# Binding a sterol-binding domain: a minibinder, mutation by mutation

The target was an SCP2 sterol-binding domain-containing protein from Marivivens: MTFEDNVAIIRKGTERASLSDTLKFDCGDDGCIVLGPEGVATADAPADCTIRISTDNLSKLLHGKLNPMTGVMMGKLKVSGNPAVAMKLGQLISQSL

The starting design was a 74-residue minibinder: SEAREILEELEEIERQGIFGYSAGIQLAFAYQFLEEEKLSPKIRKKVENLKKNFKNMSLLEILKVLIDILKEMA

Modelled complex:
């Protein structure tokens, strides 16, 4: 899965969501995906919660193939900022696939 | 304290018994907090043991270990 494939999945998964907070997926050199009240953007901007994760691992997370908890223990992702923001959005994204 | 707040969130997950993505994110955050926090050598050893053994543990088992560690800190 490419970075752009992940962006498309996130846009589809959040089409019906009205969000007041921002969540960023920081994929390193591939770029950032920020989702919030204005929709989904690929800019590296400040966010209420940031998940640092590779493009491949983000694809797995979005498809329910990566457990966030064991992923952190394996060093595959890091959650910073307010984790409640990620909880509000992660379930909707996962279920939309 | 942050440790107590995290403990309260994990205890709520234990009471509900629902292990979705939401619970996974809270457990991930709790583990990261313990990885980055200044811990006594005894507590640090418990965190390292969890990191060594988590692949052989259920999510409920991991949750209970995290709760025990956080209680010892608080």
């Amino acid at each position: 899965m490419t970075f752009e494939d992940n962006v498309a999945i996130i846009r589809k998964g959040t089409e019906r969501a009205s969000l007041s907070d921002t969540l960023k997926f920081d994929c390193g050199d591939d770029g950032c995906i920020v989702l919030g009240p204005e929709g989904v953007a690929t800019a590296d901007a400040p966010a209420d919660c940031t998940i640092r994760i590779s493009t491949d691992n983000l694809s797995k997370l979005l498809h329910g193939k990566l457990n966030p908890m064991t992923g952190v223990m394996m060093g595959k992702l890091k959650v910073s900022g307010n984790p409640a923001v990620a909880m509000k959005l992660g379930q909707l994204i996962s279920q939309s696939l | 304290s942050e440790a107590r707040e995290i403990l309260e969130e994990l205890e709520e997950i234990e009471r509900q018994g629902i292990f979705g993505y939401s619970a996974g994110i809270q457990l991930a955050f709790a583990y990261q907090f313990l990885e980055e926090e200044k811990l006594s050598p005894k507590i640090r050893k418990k965190v390292e043991n969890l990191k060594k053994n988590f692949k052989n543990m259920s999510l409920l088992e991991i949750l209970k270990v995290l709760i025990d560690i956080l209680k010892e800190m608080a």

The site was largely hydrophobic and rich in methionine, whose flexible side chain can mould itself to nonpolar partners. Target Pro68, Met69, Val72, Met73 and Met74 formed one patch, and Pro83, Ala86 and Met87 another, while Asn67, Lys78 and the Val79 backbone offered polar groups. The binder laid its second helix across this surface, supported by its third and fourth helices and the loop between them.

All structures and binding outcomes here were computed, not measured. Each step was compared with the baseline, the best design up to that point, and only improvements were carried forward.

## Step 1: A28G

No effect on affinity was expected from A28G. Binder Ala28, in the second helix, had rested its methyl group against target Val72, whereas glycine only grazed Val72 and Met69. Binder Phe54 also lost contact with target Met74. The methyl group apparently contributed little.

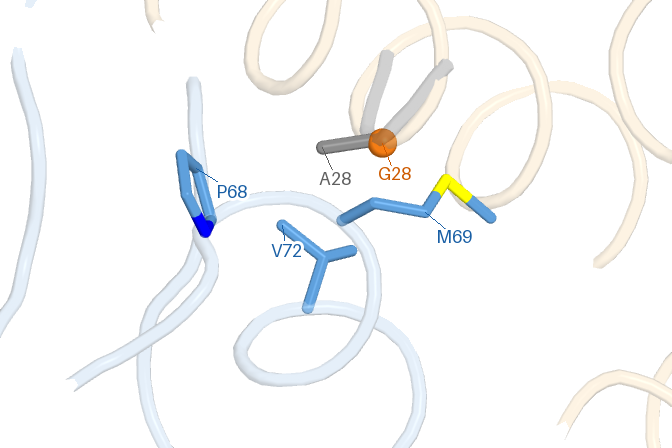
A28G near target Pro68, Met69 and Val72, with the old side chain gray, the new residue orange and the target blue. The close-ups each come from a single predicted structure, whose polar contacts are dashed; the description keeps to bonds found in a majority of the models.

## Step 2: L50D and K51R

L50D with K51R was predicted to impair binding severely. In the binder's third helix, Leu50 had pressed against target Met73 and Lys51 had brushed it; the mutant could not be placed reliably. A carboxylate is a poor partner for methionine, which may explain the loss, although the two mutations were not separated.

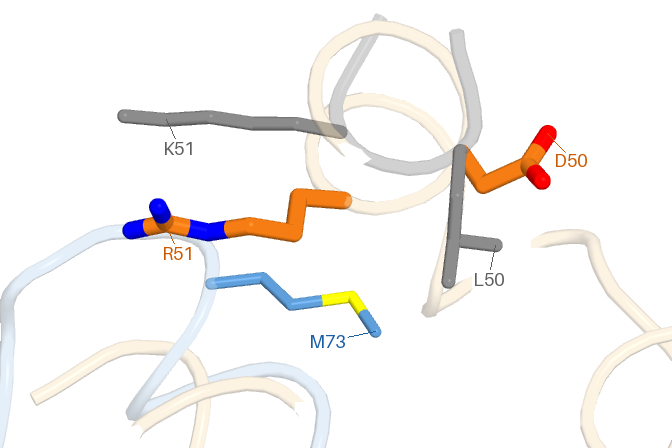
L50D and K51R beside target Met73, overlaid on the baseline pose.

## Step 3: A28W

The A28W mutant was expected to bind far less avidly than the baseline. Binder Ala28 had fitted against target Val72, but with tryptophan no dependable binding mode emerged. Since glycine had been tolerated, the likely cause was a lack of room for the indole ring.

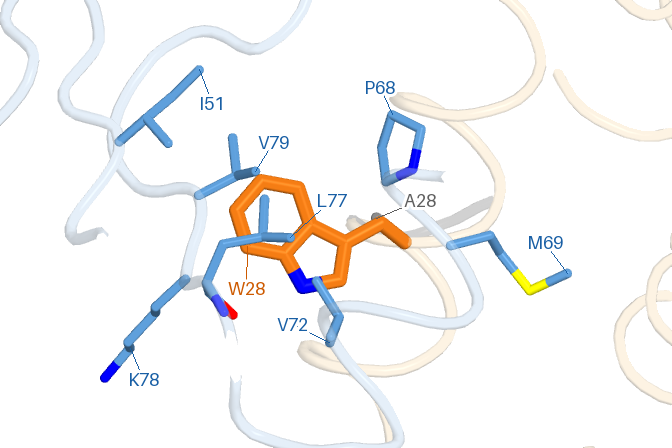
A28W overlaid on the baseline pose, among target Pro68, Met69, Val72, Leu77 and Val79.

## Step 4: A28L and E36V

With A28L and E36V, the modelled complex seemed much more loosely bound. Binder Ala28 had touched target Val72, and binder Glu36 had formed a salt bridge with target Lys78; the mutant's placement was uncertain. Leucine may have crowded the interface, and valine cannot form a salt bridge, so either could have contributed.

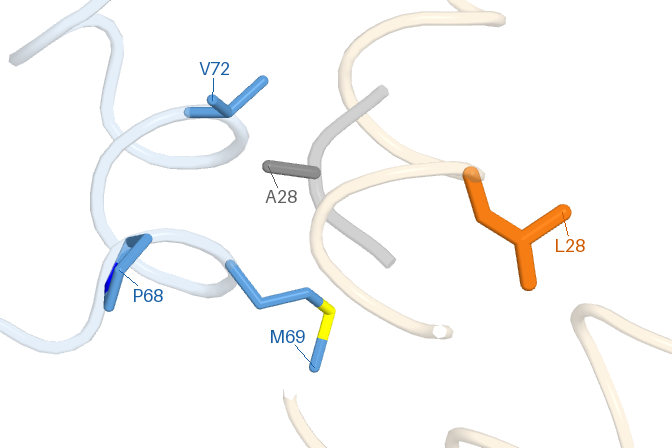
A28L overlaid on the baseline pose, near target Pro68, Met69 and Val72.

## Step 5: Y31F and E36I

The predicted effect of Y31F and E36I on affinity was negligible. The binder's ring at position 31 kept target Met73 and exchanged Val72 for Met69, while binder Ile36 gave up the salt bridge and merely skimmed target Val79. The binder shifted, losing some second-helix contacts but bringing its Glu5 to target Asn82 and its Ile6 to target Pro83 and Met87. The salt bridge thus seemed dispensable, at least in this arrangement.

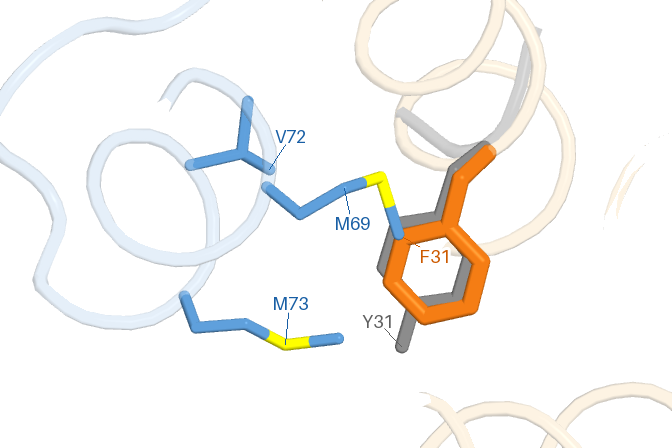
Y31F near target Met69, Val72 and Met73, with the old binder overlaid on the new pose.

## Step 6: L27V and F29Q

For L27V with F29Q, the prediction was a large impairment. Binder Leu27 and Phe29 had met target Met69 and Pro83, respectively, and no convincing complex formed without them. Valine has less reach and glutamine is polar, so the hold on both hydrophobic patches may have weakened at once.

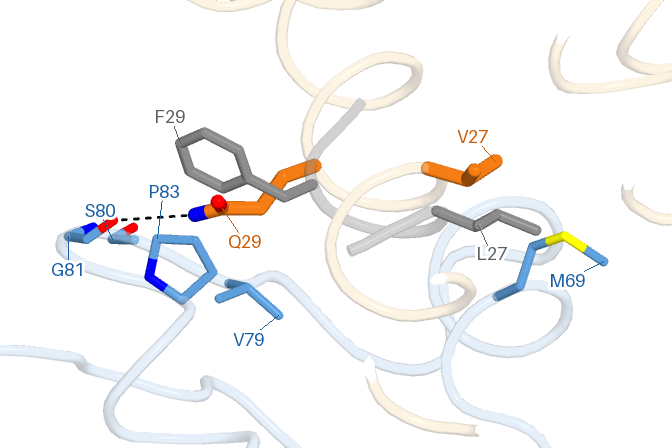
L27V and F29Q with target Met69, Val79, Ser80, Gly81 and Pro83.

## Step 7: A28P

The A28P mutant was predicted to bind less avidly than the baseline. Alanine's contact with target Val72 gave way to an uncertain binding mode. Proline lacks the backbone amide hydrogen that a helix relies on, and it plausibly distorted the binder's main contact helix.

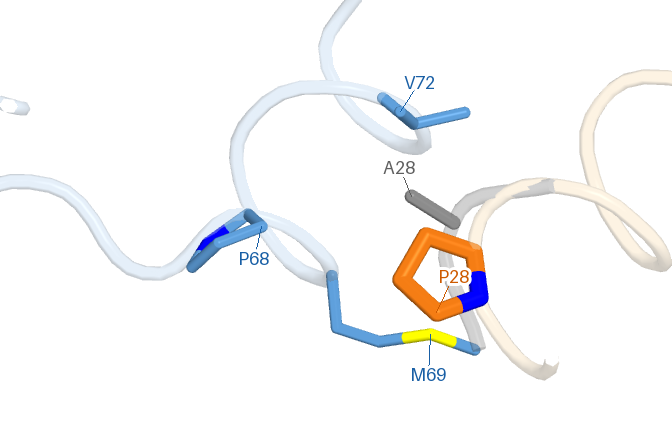
A28P facing target Pro68, Met69 and Val72.

## Step 8: I25V

With I25V, the computed complex seemed just as tightly bound. Binder Ile25 had spanned target Pro68, Ala86 and Met87; valine, one carbon smaller, let go of Ala86 alone. A branched hydrophobic group reaching Pro68 and Met87 appeared sufficient.

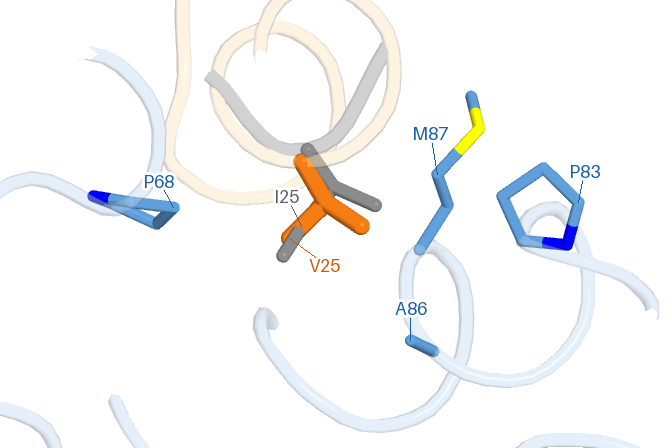
I25V among target Pro68, Pro83, Ala86 and Met87.

## Step 9: S22T and G24S

S22T and G24S together had no expected effect on affinity. Binder Thr22 kept serine's contact with target Met87 and added a hydrogen bond to its backbone. Binder Ser24 settled against target Pro68, where glycine had only grazed Pro68 and Met69. The cost of stripping water from polar groups may have offset these gains.

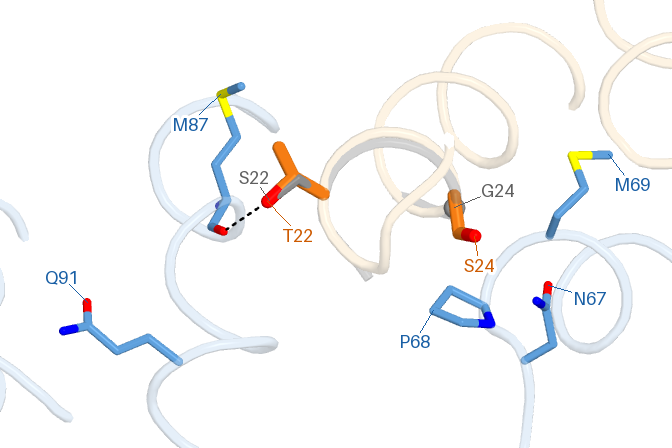
S22T and G24S near target Asn67, Pro68, Met69 and Met87.

## Step 10: A28W and K51I

A28W with K51I was computed to be a severe impairment. Binder Ala28 had lain against target Val72, and binder Lys51 just within reach of target Met73, but the mutant found no credible placement. Tryptophan alone had done similar harm in step 3, and isoleucine offered no rescue.

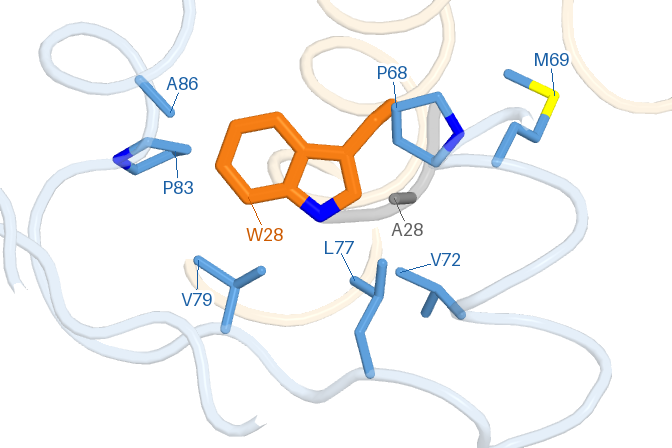
A28W among target Pro68, Met69, Val72, Leu77 and Val79.

## Step 11: I25A and Y31Q

The I25A and Y31Q double mutant was expected to bind far less avidly than the baseline. Binder Ile25 had covered target Pro68, Ala86 and Met87, and binder Tyr31 target Val72 and Met73; the new contacts could not be established. Valine and phenylalanine had been tolerated at these positions, suggesting that this pair removed too much nonpolar surface.

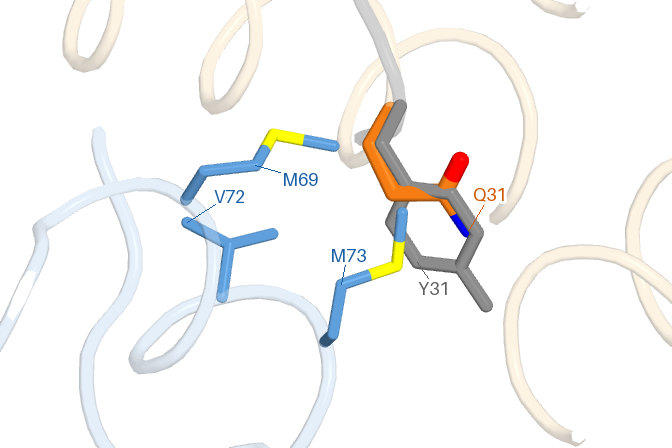
Y31Q beside target Met69, Val72 and Met73.

## Step 12: Q26V

With Q26V, the modelled complex seemed neither tighter nor looser. Binder Val26 leaned on target Met87 as glutamine had. The binder shifted, so that its Ala28 gained target Met69 while its Ser22, Phe54 and Ile62 lost target Met87, Met74 and Met69, respectively. The glutamine amide appeared unnecessary.

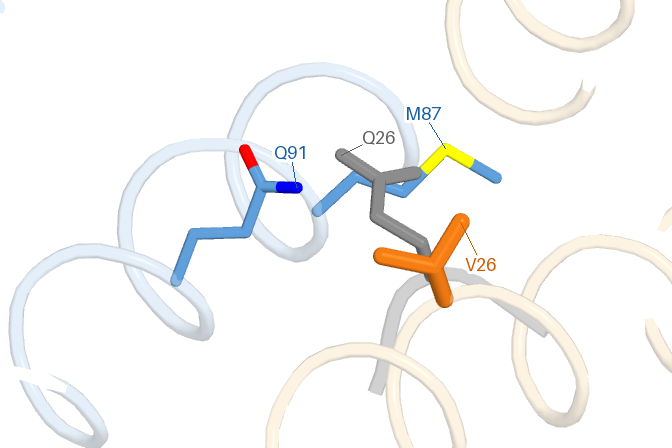
Q26V near target Met87 and Gln91, with the old binder overlaid on the new pose.

## Step 13: L27M

The predicted effect of L27M on affinity was beneficial, and the mutant became the baseline. Binder residue 27 lay against target Met69 both before and after, so the contacts alone did not explain the gain. Unbranched, flexible methionine may have conformed more closely than leucine to its partner.

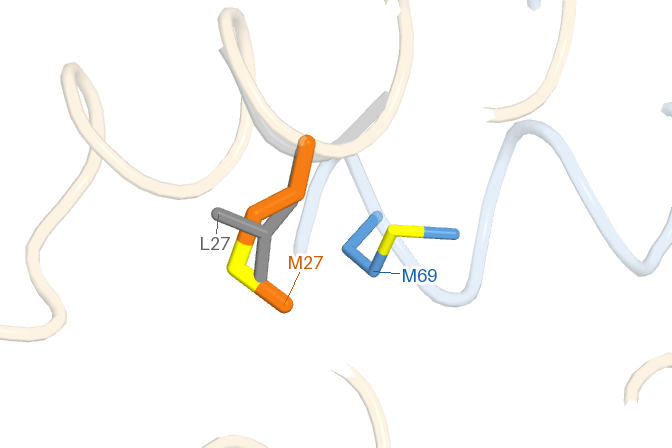
L27M against target Met69.

## Step 14: Y21V

Y21V was a probable wash in predicted binding. Binder Tyr21 had reached target Leu61, Pro68 and Gly90, of which valine retained only Gly90. Meanwhile, binder Ile25 traded target Met87 for Val79. Despite its broad footprint, the aromatic ring seemed replaceable.

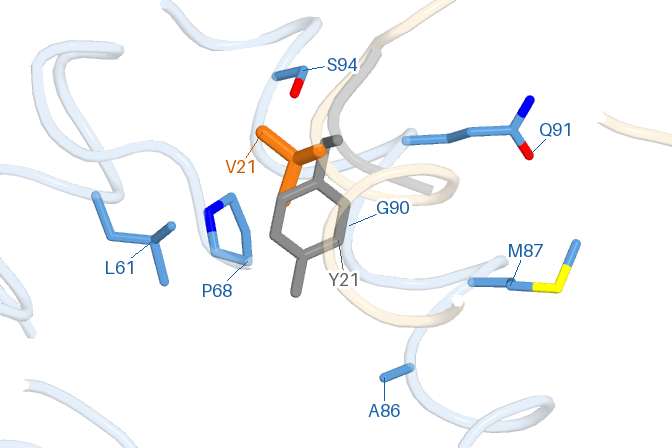
Y21V near target Leu61, Pro68, Ala86, Met87 and Gly90.

## Step 15: Q32H and F54Y

The mutant carrying Q32H and F54Y was predicted to bind much less avidly than the baseline. Binder His32 preserved glutamine's contacts with target Val72, Lys78 and Val79, including the hydrogen bond to the Val79 backbone. In the binder's loop, Tyr54 kept target Met73 and Met74, lost Thr70 and gained a hydrogen bond to the Met73 backbone. These modest changes did not account for so large a loss, and neither mutation was tested alone.

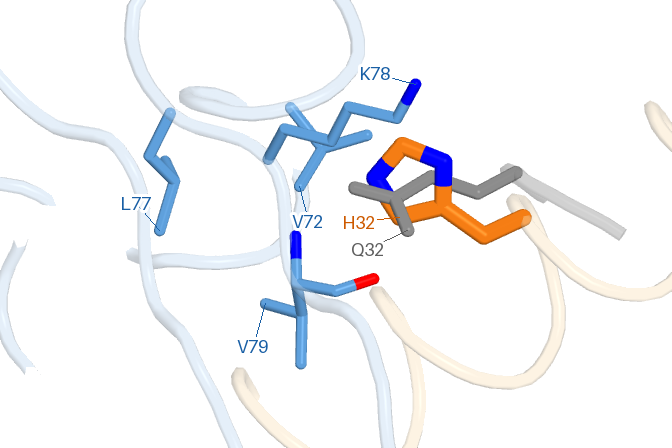
Q32H beside target Val72, Leu77, Lys78 and Val79.

## Step 16: M27F and A28L

With M27F and A28L, the computed complex seemed far more loosely bound. Binder Met27 and Ala28 had sat against target Met69 and Val72, respectively; the bulkier pair left the binding mode unresolved. This again fitted crowding at position 28, though the rigid phenylalanine may have contributed.

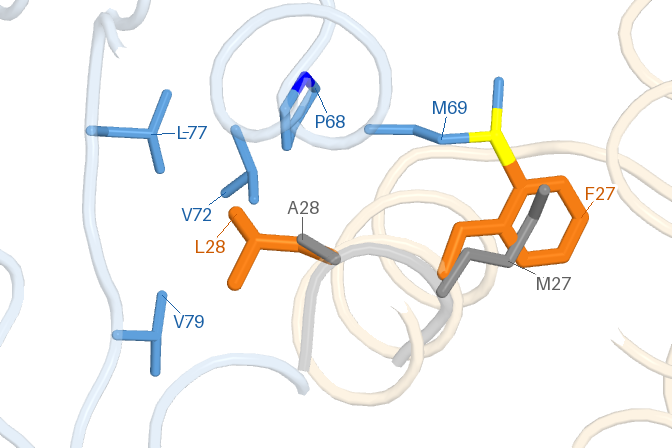
M27F and A28L among target Pro68, Met69, Val72, Leu77 and Val79.

## Step 17: E9A and F29Y

E9A and F29Y had a beneficial predicted effect on affinity, and both joined Met27 in the baseline. Binder position 9, in the first helix, made no lasting target contact in either form, and binder Tyr29 lay on target Pro83 as phenylalanine had. The contacts left the gain unexplained; alanine's preference for helices and a hydroxyl better suited to a partly exposed ring were both possibilities.

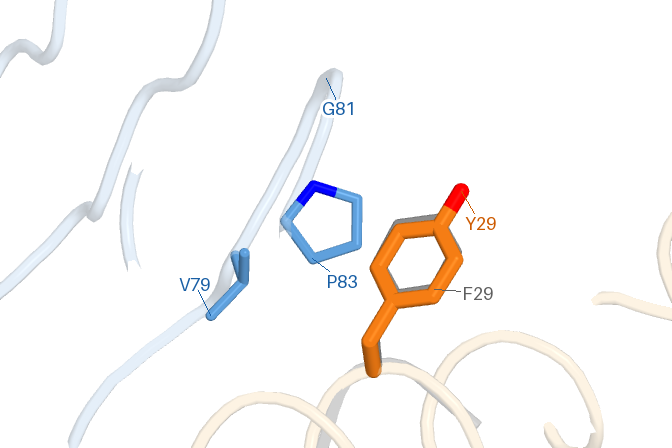
F29Y near target Val79, Gly81 and Pro83.

## Step 18: L50F and L59Q

L50F with L59Q was predicted to improve binding, and both entered the baseline. Binder Phe50 reached target Met69 as well as Met73, leucine's partner. In the fourth helix, binder Gln59 replaced leucine's packing against target Asn67 and Met69 with a hydrogen bond to Asn67, and binder Leu66 gained contact with target Met69. Aromatic rings pair well with methionine sulfur, and amides with other amides, so either mutation could have helped.

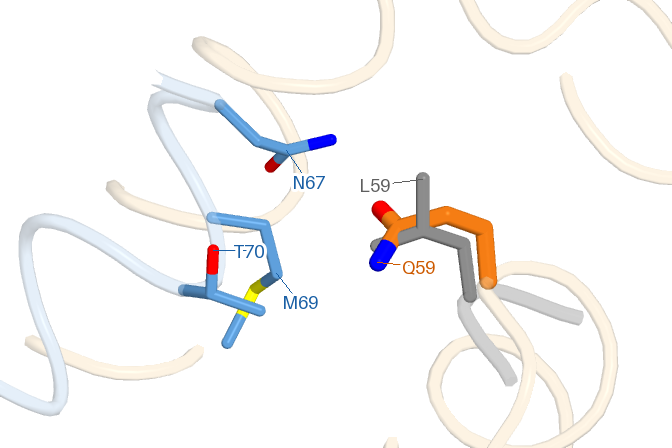
L59Q beside target Asn67, Met69 and Thr70.

## Step 19: I6Y and K51R

The mutant with I6Y and K51R was expected to bind less avidly than the baseline. Binder position 6 had no persistent target contact before or after, while binder Arg51 only brushed target Met73, against which lysine had packed. Binder Tyr29 gained target Val79 and Ser80, but binder Tyr21 lost its packing and hydrogen bond with target Ala86, and binder Gln32 its packing against target Val79. The losses may have outweighed the gains, with neither mutation singled out.

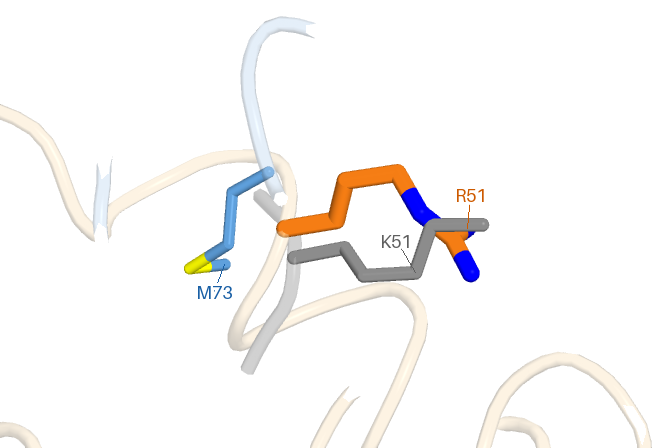
K51R beside target Met73.

## The final design

The best design came from step 18 and carried E9A, L27M, F29Y, L50F and L59Q. It was predicted to bind far better than the starting design, and its interface was modelled with confidence.

Its sequence was: SEAREILEALEEIERQGIFGYSAGIQMAYAYQFLEEEKLSPKIRKKVENFKKNFKNMSQLEILKVLIDILKEMA

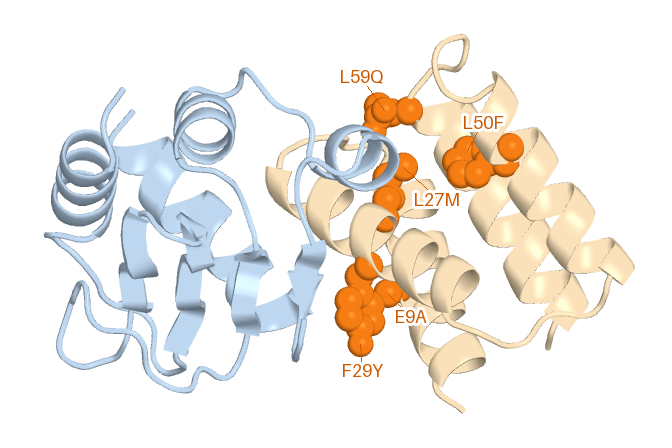
The final complex, with the target pale blue, the binder pale orange and side chains that differ from the start as orange spheres.

## What the target wanted from a binder

The predictions favored a helix laid closely across both hydrophobic patches. On the binder, this meant isoleucine or valine at position 25 for target Pro68 and Met87, methionine at 27 for target Met69, and alanine or glycine at 28 opposite target Val72. Aromatic rings suited binder position 29, over target Pro83, and position 31, beside target Met73.

Around that helix, the favored design gathered binder Phe50, Lys51, Phe54, Ile62 and Leu66 about target Met69, Met73 and Met74. Its hydrogen bonds ran from binder Gln59 to target Asn67, and from binder Tyr21, Ser22 and Gln32 to the target backbone. Binder positions 21, 22, 24, 26 and 36 each tolerated a substitution without predicted gain.

The clearest things to avoid were tryptophan and proline at binder position 28, and probably leucine too. On the evidence of paired mutations only, the predictions also disfavored aspartate at 50, arginine at 51, histidine at 32 combined with tyrosine at 54, and pairing a shortened side chain at 25 or 27 with glutamine in place of an aromatic ring.